# Binder variants against a Naegleria gruberi hemerythrin-like protein

The target was the hemerythrin-like protein of Naegleria gruberi.

Target sequence: MATTIPSPFNWDSSFCVGNNELNEQHKKLFALINALDANRSSASALKELLDFVVMHFKAEEDLFAKVNFSDSTSHKETHDKFVQDALGLKTVGDAEIQFIKQWLVNHIKGSDMKYKGVL

Starting binder: QSALARLQERSKTGDPAFQQMQLFAIFITAITLYEAFREARAKGRKIDAREVYEKVRKLLLREARKNGYKEEDTELALELAREEIERILRLLN

Here is the predicted structure of the unmutated complex.
Amino acid sequence: MATTIPSPFNWDSSFCVGNNELNEQHKKLFALINALDANRSSASALKELLDFVVMHFKAEEDLFAKVNFSDSTSHKETHDKFVQDALGLKTVGDAEIQFIKQWLVNHIKGSDMKYKGVL
Amino acid sequence: QSALARLQERSKTGDPAFQQMQLFAIFITAITLYEAFREARAKGRKIDAREVYEKVRKLLLREARKNGYKEEDTELALELAREEIERILRLLN
Repeated sequence: MATTIPSPFNWDSSFCVGNNELNEQHKKLFALINALDANRSSASALKELLDFVVMHFKAEEDLFAKVNFSDSTSHKETHDKFVQDALGLKTVGDAEIQFIKQWLVNHIKGSDMKYKGVL
Repeated sequence: QSALARLQERSKTGDPAFQQMQLFAIFITAITLYEAFREARAKGRKIDAREVYEKVRKLLLREARKNGYKEEDTELALELAREEIERILRLLN
């Protein structure tokens, strides 16, 4: 089920995954996506966002390994899917911003909620 | 002159080829880092920044030859990628 993109695009308590550190990382992803949207031609804004995305994926995957999270394989596949889809992006326009926003909200509400109470 | 200052100056031209190359360099660097994170965990070892950079360098040089990117633009993108890899790995390792 596709998750509604909030407007304005901000983290709220419905995105809480029950882990303070991961909630803060999610909040930063919202902020970095908004920064890119506000200046779509900025190489610096895009670099900051993508660097943090991959560091966030690492943080989640490290925790999965630490606690032997039962759905880690399927969760890591969603990370792979994002990485593969991002390689196809040639510009940062309306469609690309919509894709990134939609991906984040779907990922948190769908995949990340599965580790609520576990991480 | 720093690589960031050179990037800012070069970007003022609005050159679409430079913009496309910068986009590719940013994505492939982040993706190569992500793949390195997983490999390091699987093998129980630290990430080697030089190894990551060499993978990025090979991919970027191949793209540059394919698309005819200017040599000086490609060298700038490689310097920026090296600095990015080193920065990220200092934060994580």

All structures were computed, and the effect of each edit was inferred from the predicted interface rather than measured.

## The face of binder helix 2

Trial 1 introduced L23Y/I26D/A30E, and predicted recognition of the target deteriorated sharply. In the starting binder, L23 had rested on target L46 and K90, I26 on target A43, L46 and K47, and A30 on target L50. The variant could not be placed reliably. Two carboxylates facing a largely nonpolar patch were a plausible cause, though the tyrosine may have contributed. The starting binder remained the parent sequence.

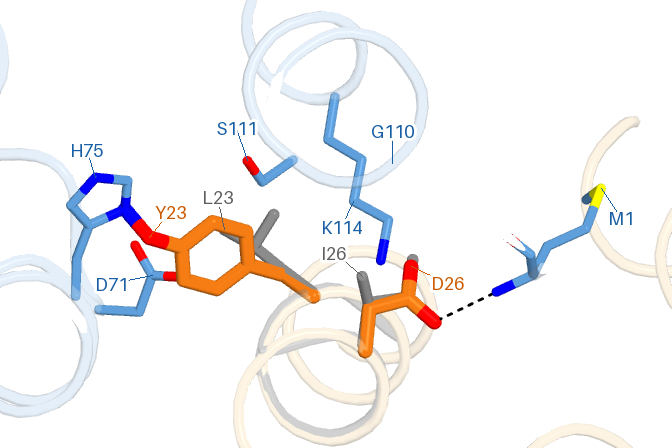
L23Y and I26D, with the old binder laid onto the new pose, old side chains in gray, new ones in orange, and target residues including D71, H75 and K114 in blue. Dashes in these pictures mark polar contacts in a single prediction; the text counts only contacts that most of the models share.

The L23M/F27V/E84K variant of trial 2 was predicted to bind more weakly than the parent sequence and was dropped. Binder M23 reached further along the target's L89 to V92 loop, and K84 replaced a like-charge pairing with a salt bridge to target D51. However, binder R87 lost its own bridge to D51, and V27 gave up target L46 and L89 while gaining L87. The new salt bridge may merely have displaced an existing one.

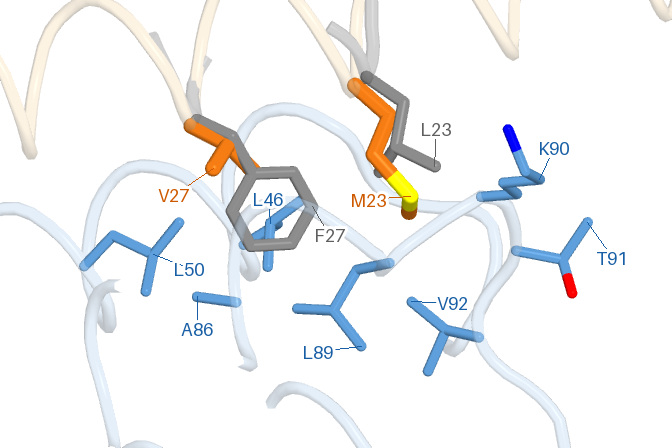
L23M and F27V beside target L46, L50, A86 and the L89 to V92 loop.

In trial 3, R38Y/L92E seemed to diminish predicted affinity and was not kept. Binder R38 had formed salt bridges with target E61 and D80 and a hydrogen bond to the K76 backbone, whereas tyrosine only leaned on K76. Binder E92 gained a bridge to target K58 but left M55. Removing a cation from between two acids probably cost more than the new pair returned.

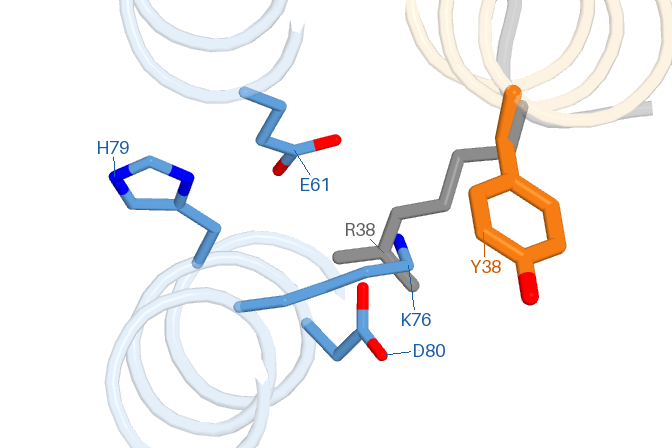
R38Y among target E61, K76, H79 and D80.

With F27I/I28R/L92Q in trial 4, recognition was predicted to improve, and this variant became the parent sequence. Binder F27 had contacted target L46, L50, A86 and L89; the smaller isoleucine lay against L50 and L87. Binder R28 settled onto target L87, which I28 had only grazed, presumably using the aliphatic stem of its longer side chain. Binder Q92 traded contact with target M55 for a hydrogen bond to K58. No single edit could be credited.

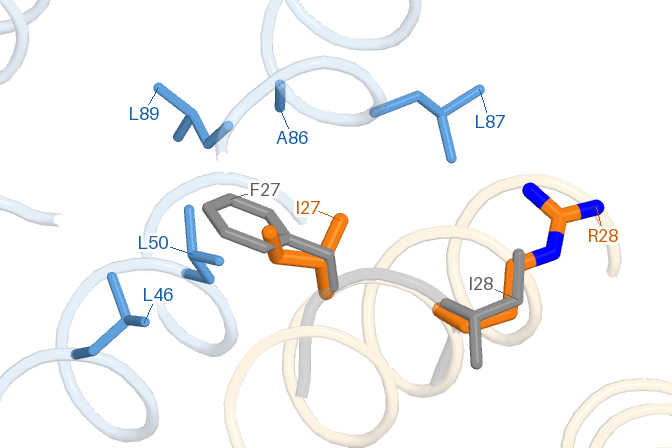
F27I and I28R facing target L46, L50, A86, L87 and L89.

## Along the target from S42 to E61

Trial 5 built Q8E/A30H from the new parent sequence, and it was predicted to bind neither more nor less strongly. On binder helix 1, where Q8 had no consistent partner, E8 hydrogen-bonded to target S42 and the backbone of A43 and S44, and binder L4 also came into contact. Binder H30 kept alanine's contact with target L50, added K47 and V54, and hydrogen-bonded to D51. Losses elsewhere, including the bridge from binder R87 to target E48, may have offset these gains. The parent sequence stayed.

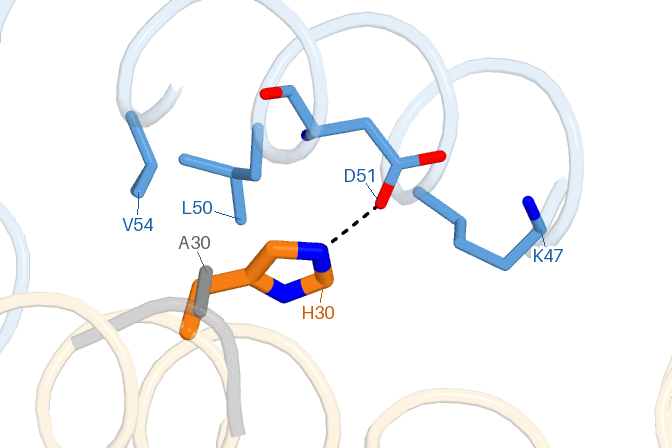
A30H beside target K47, L50, D51 and V54.

L7F/I26W/R87K, in trial 6, appeared to lower modelled affinity and was set aside. Binder F7 made firmer contact with target A43 than leucine had, but W26 lost target L46, and K87 kept the bridge to target E48 while losing the one to D51. Binder L23 and I27 also shed contacts, suggesting that the bulky indole may have disturbed the seating of helix 2.

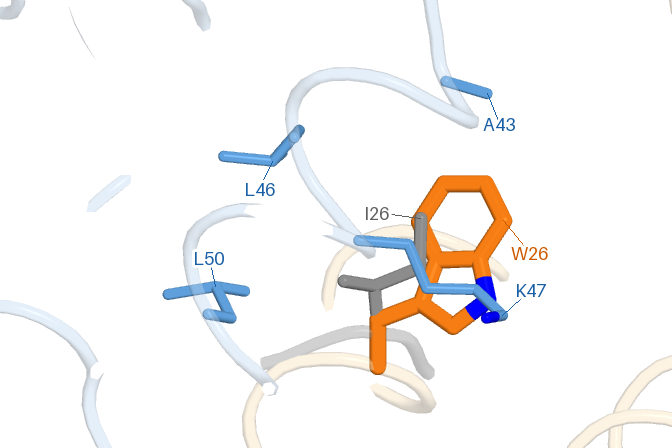
I26W against target A43, L46, K47 and L50.

When Y34H/Q92Y was made in trial 7, predicted recognition continued essentially unaltered, and neither edit was retained. Binder H34 preserved tyrosine's packing against target V54, F57 and V83, with a hydrogen bond to D80 in place of E61. Binder Y92 added contact with target M55 while staying on K58. Either polar ring at binder position 34 apparently suited this nonpolar patch edged with acids.

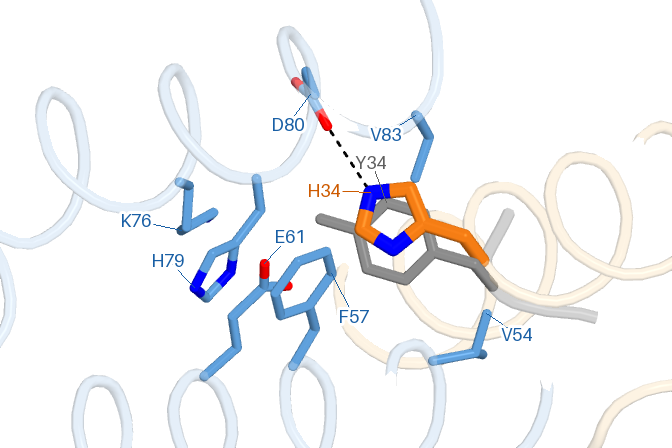
Y34H among target V54, F57, E61, D80 and V83.

The L7V/Q8E variant of trial 8 was predicted to be a slightly stronger binder and became the parent sequence. Binder V7, like the leucine before it, only brushed target A43. E8 again bonded to target S42 and the A43 and S44 backbone, and binder L4 lay against target A43, S44 and K47. A carboxylate suits the exposed amides at the start of a helix, but Q8E had brought no net gain alongside A30H, so its share remained uncertain.

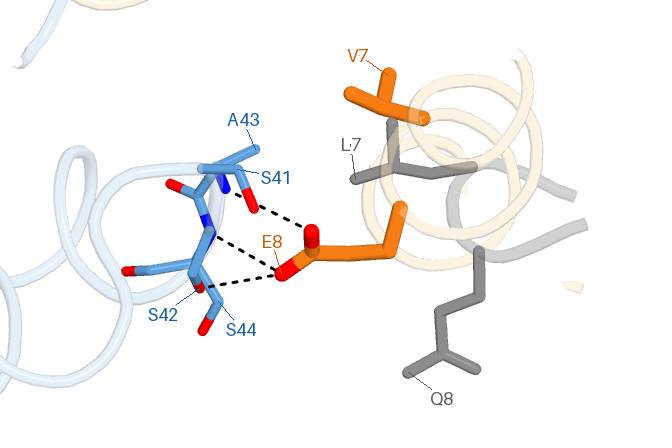
Q8E and L7V near target S41, S42, A43 and S44.

In trial 9, A30H/Q92L seemed to leave predicted affinity intact, and the parent sequence was unchanged. Binder H30 again reached beyond target L50 to K47, V54 and D51, while L92 kept target K58 but lost M55. Binder E84 gained a bridge to target K47 as binder R87 lost its bridge to target E48, which looked like an even exchange.

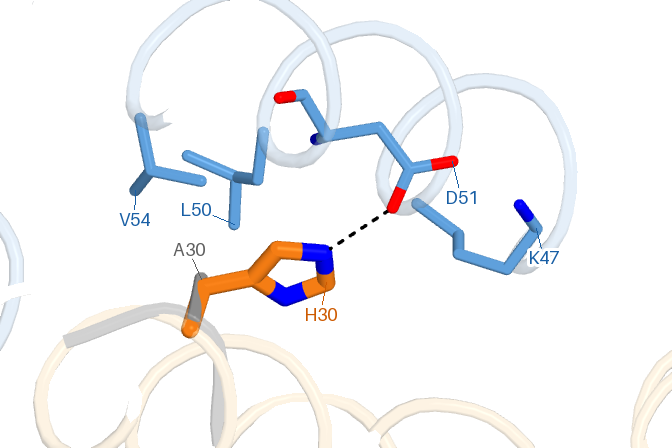
A30H with target K47, L50, D51 and V54 around it.

## The flanks of the interface

Given L23F/R28Q/R41K in trial 10, recognition was expected to deteriorate, and the edits were discarded. Binder F23 shifted from target L89 and T91 toward S41, S42, A43 and V92, and Q28 scarcely reached target L87. Binder R41 had bridged both target E61 and D62, but lysine held only D62. Arginine's broader charged group probably spanned the acidic pair better, though all three edits could have contributed.

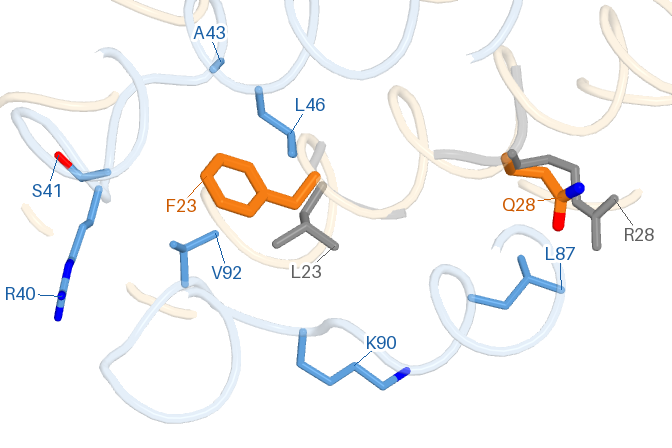
L23F and R28Q with target S41, A43, L46, L87 and V92.

The R28V/F37M/R87H variant of trial 11 was computed to bind about as well as the parent sequence, which stayed in place. Binder M37 retained phenylalanine's contacts with target M55 and K58 and added V54. Binder V28 largely withdrew from target L87, and H87 gave up the bridges to target E48 and D51. Both arginines therefore appeared dispensable, unless the methionine or a new bridge from binder E63 to target K90 compensated.

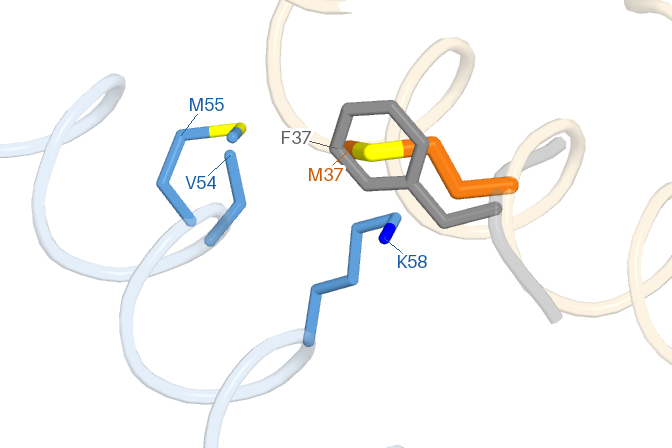
F37M beside target V54, M55 and K58.

L4S/R28V, in trial 12, appeared to preserve modelled affinity and was not carried forward. Binder L4 had covered target A43, S44 and K47, whereas serine only skimmed K47, and binder V28 again fell almost clear of target L87. These peripheral contacts probably contributed little, although binder L80 and I88 picked up some packing elsewhere.

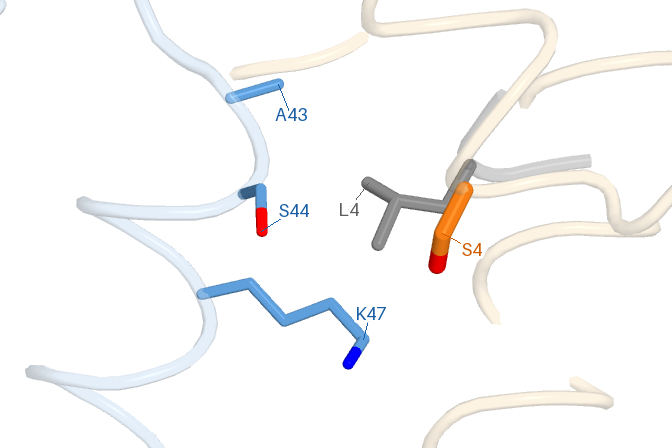
L4S near target A43, S44 and K47.

With L23F/I27M/R57K in trial 13, predicted recognition slipped slightly, so the parent sequence stood. This time binder F23 kept leucine's partners and added target K90, while M27 lost target L87. Binder position 57, on helix 3, had no stable target contact with either side chain. Binder E8 lost hydrogen bonds to target S42 and A43, so the helix 2 edits may have subtly shifted the pose.

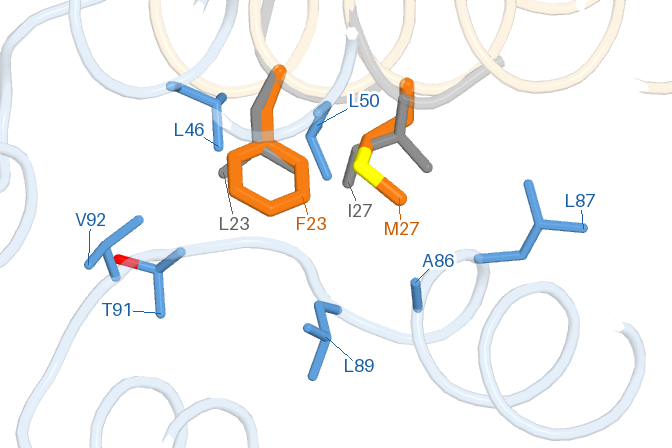
L23F and I27M facing target L46, L50, A86, L87, L89 and T91.

## Binder helix 4 and its neighbours around target K47

Trial 14 built E8I/R87Q, which was predicted to bind neither more strongly nor more weakly and was not adopted. Binder I8 abandoned glutamate's hydrogen bonds to target S42, A43 and S44. Binder Q87 lost the bridges to target E48 and D51, but hydrogen-bonded to K47, whose charge had opposed the arginine. Relief of that repulsion may have balanced the losses, or the lost bonds may have been worth little.

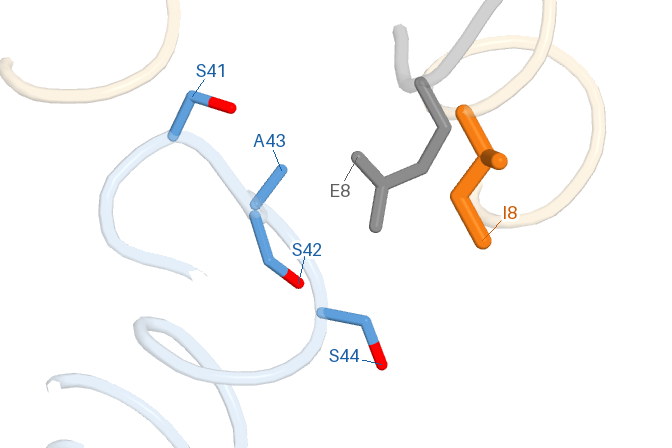
E8I beside target S41, S42, A43 and S44.

In trial 15, A30H/R87W/I88N seemed to enhance predicted affinity slightly and was kept. Binder H30 lay against target L50 and V54 and hydrogen-bonded to D51, while binder N88 replaced nonpolar packing on that aspartate with another hydrogen bond. Binder W87 hardly engaged the target, giving up arginine's salt bridges along with its repulsion from target K47, which now paired with binder E84. Since A30H had brought no gain in other combinations, the benefit may have depended on remodelling these neighbours together.

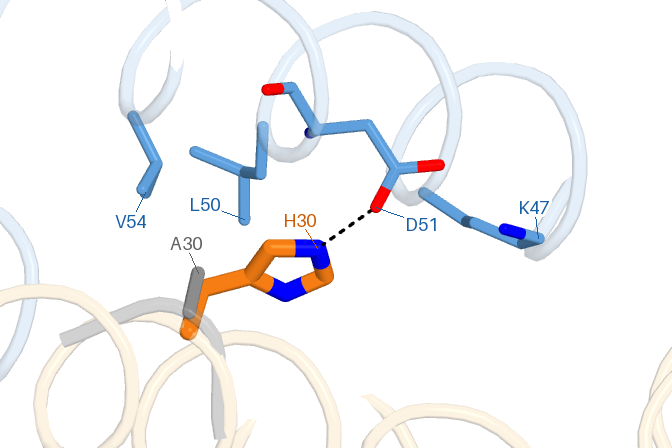
A30H against target K47, L50, D51 and V54.

## The whole interface

The best design overall came from trial 15 and carried L7V/Q8E/F27I/I28R/A30H/R87W/I88N/L92Q. It ranked far above the starting binder, with a confidently predicted interface.

Final binder: QSALARVEERSKTGDPAFQQMQLFAIIRTHITLYEAFREARAKGRKIDAREVYEKVRKLLLREARKNGYKEEDTELALELAREEIEWNLRLQN

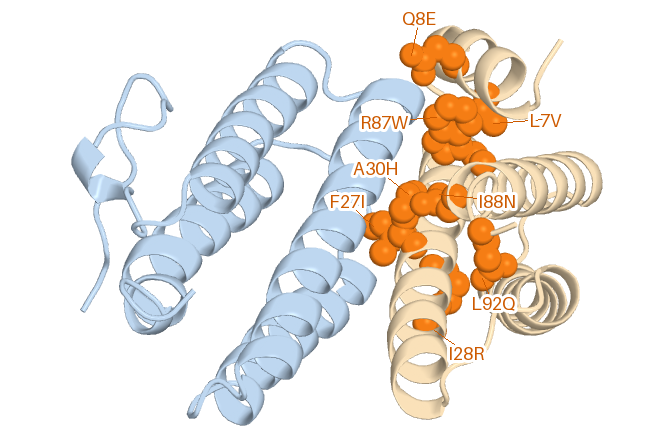
The final complex, with the target in pale blue, the binder in pale orange and side chains that differ from the start as orange spheres.

The predictions favored an interface carried by binder helix 2. Its aliphatic L23, I26, I27 and I31 covered the target surface around L46, V83, L87 and L89. Further along, binder position 34 accepted tyrosine or histidine against target V54, F57 and V83, and position 37 accepted phenylalanine or methionine. Arginines at binder positions 38 and 41 were favored opposite target E61, D62 and D80.

Around target D51, the predictions slightly favored the hydrogen-bond donors H30 and N88 in combination with W87, leaving binder E84 paired with target K47. Binder positions 4, 8, 28, 87 and 92 were more forgiving, and extra contacts alone were a poor guide to the outcome.

The clearest thing to avoid was the combination of acids at binder positions 26 and 30 with tyrosine at 23. Variants with aromatics at binder position 23 or 26, or lacking R38 or R41, consistently ranked lower, although each of those edits was tried only in company with others.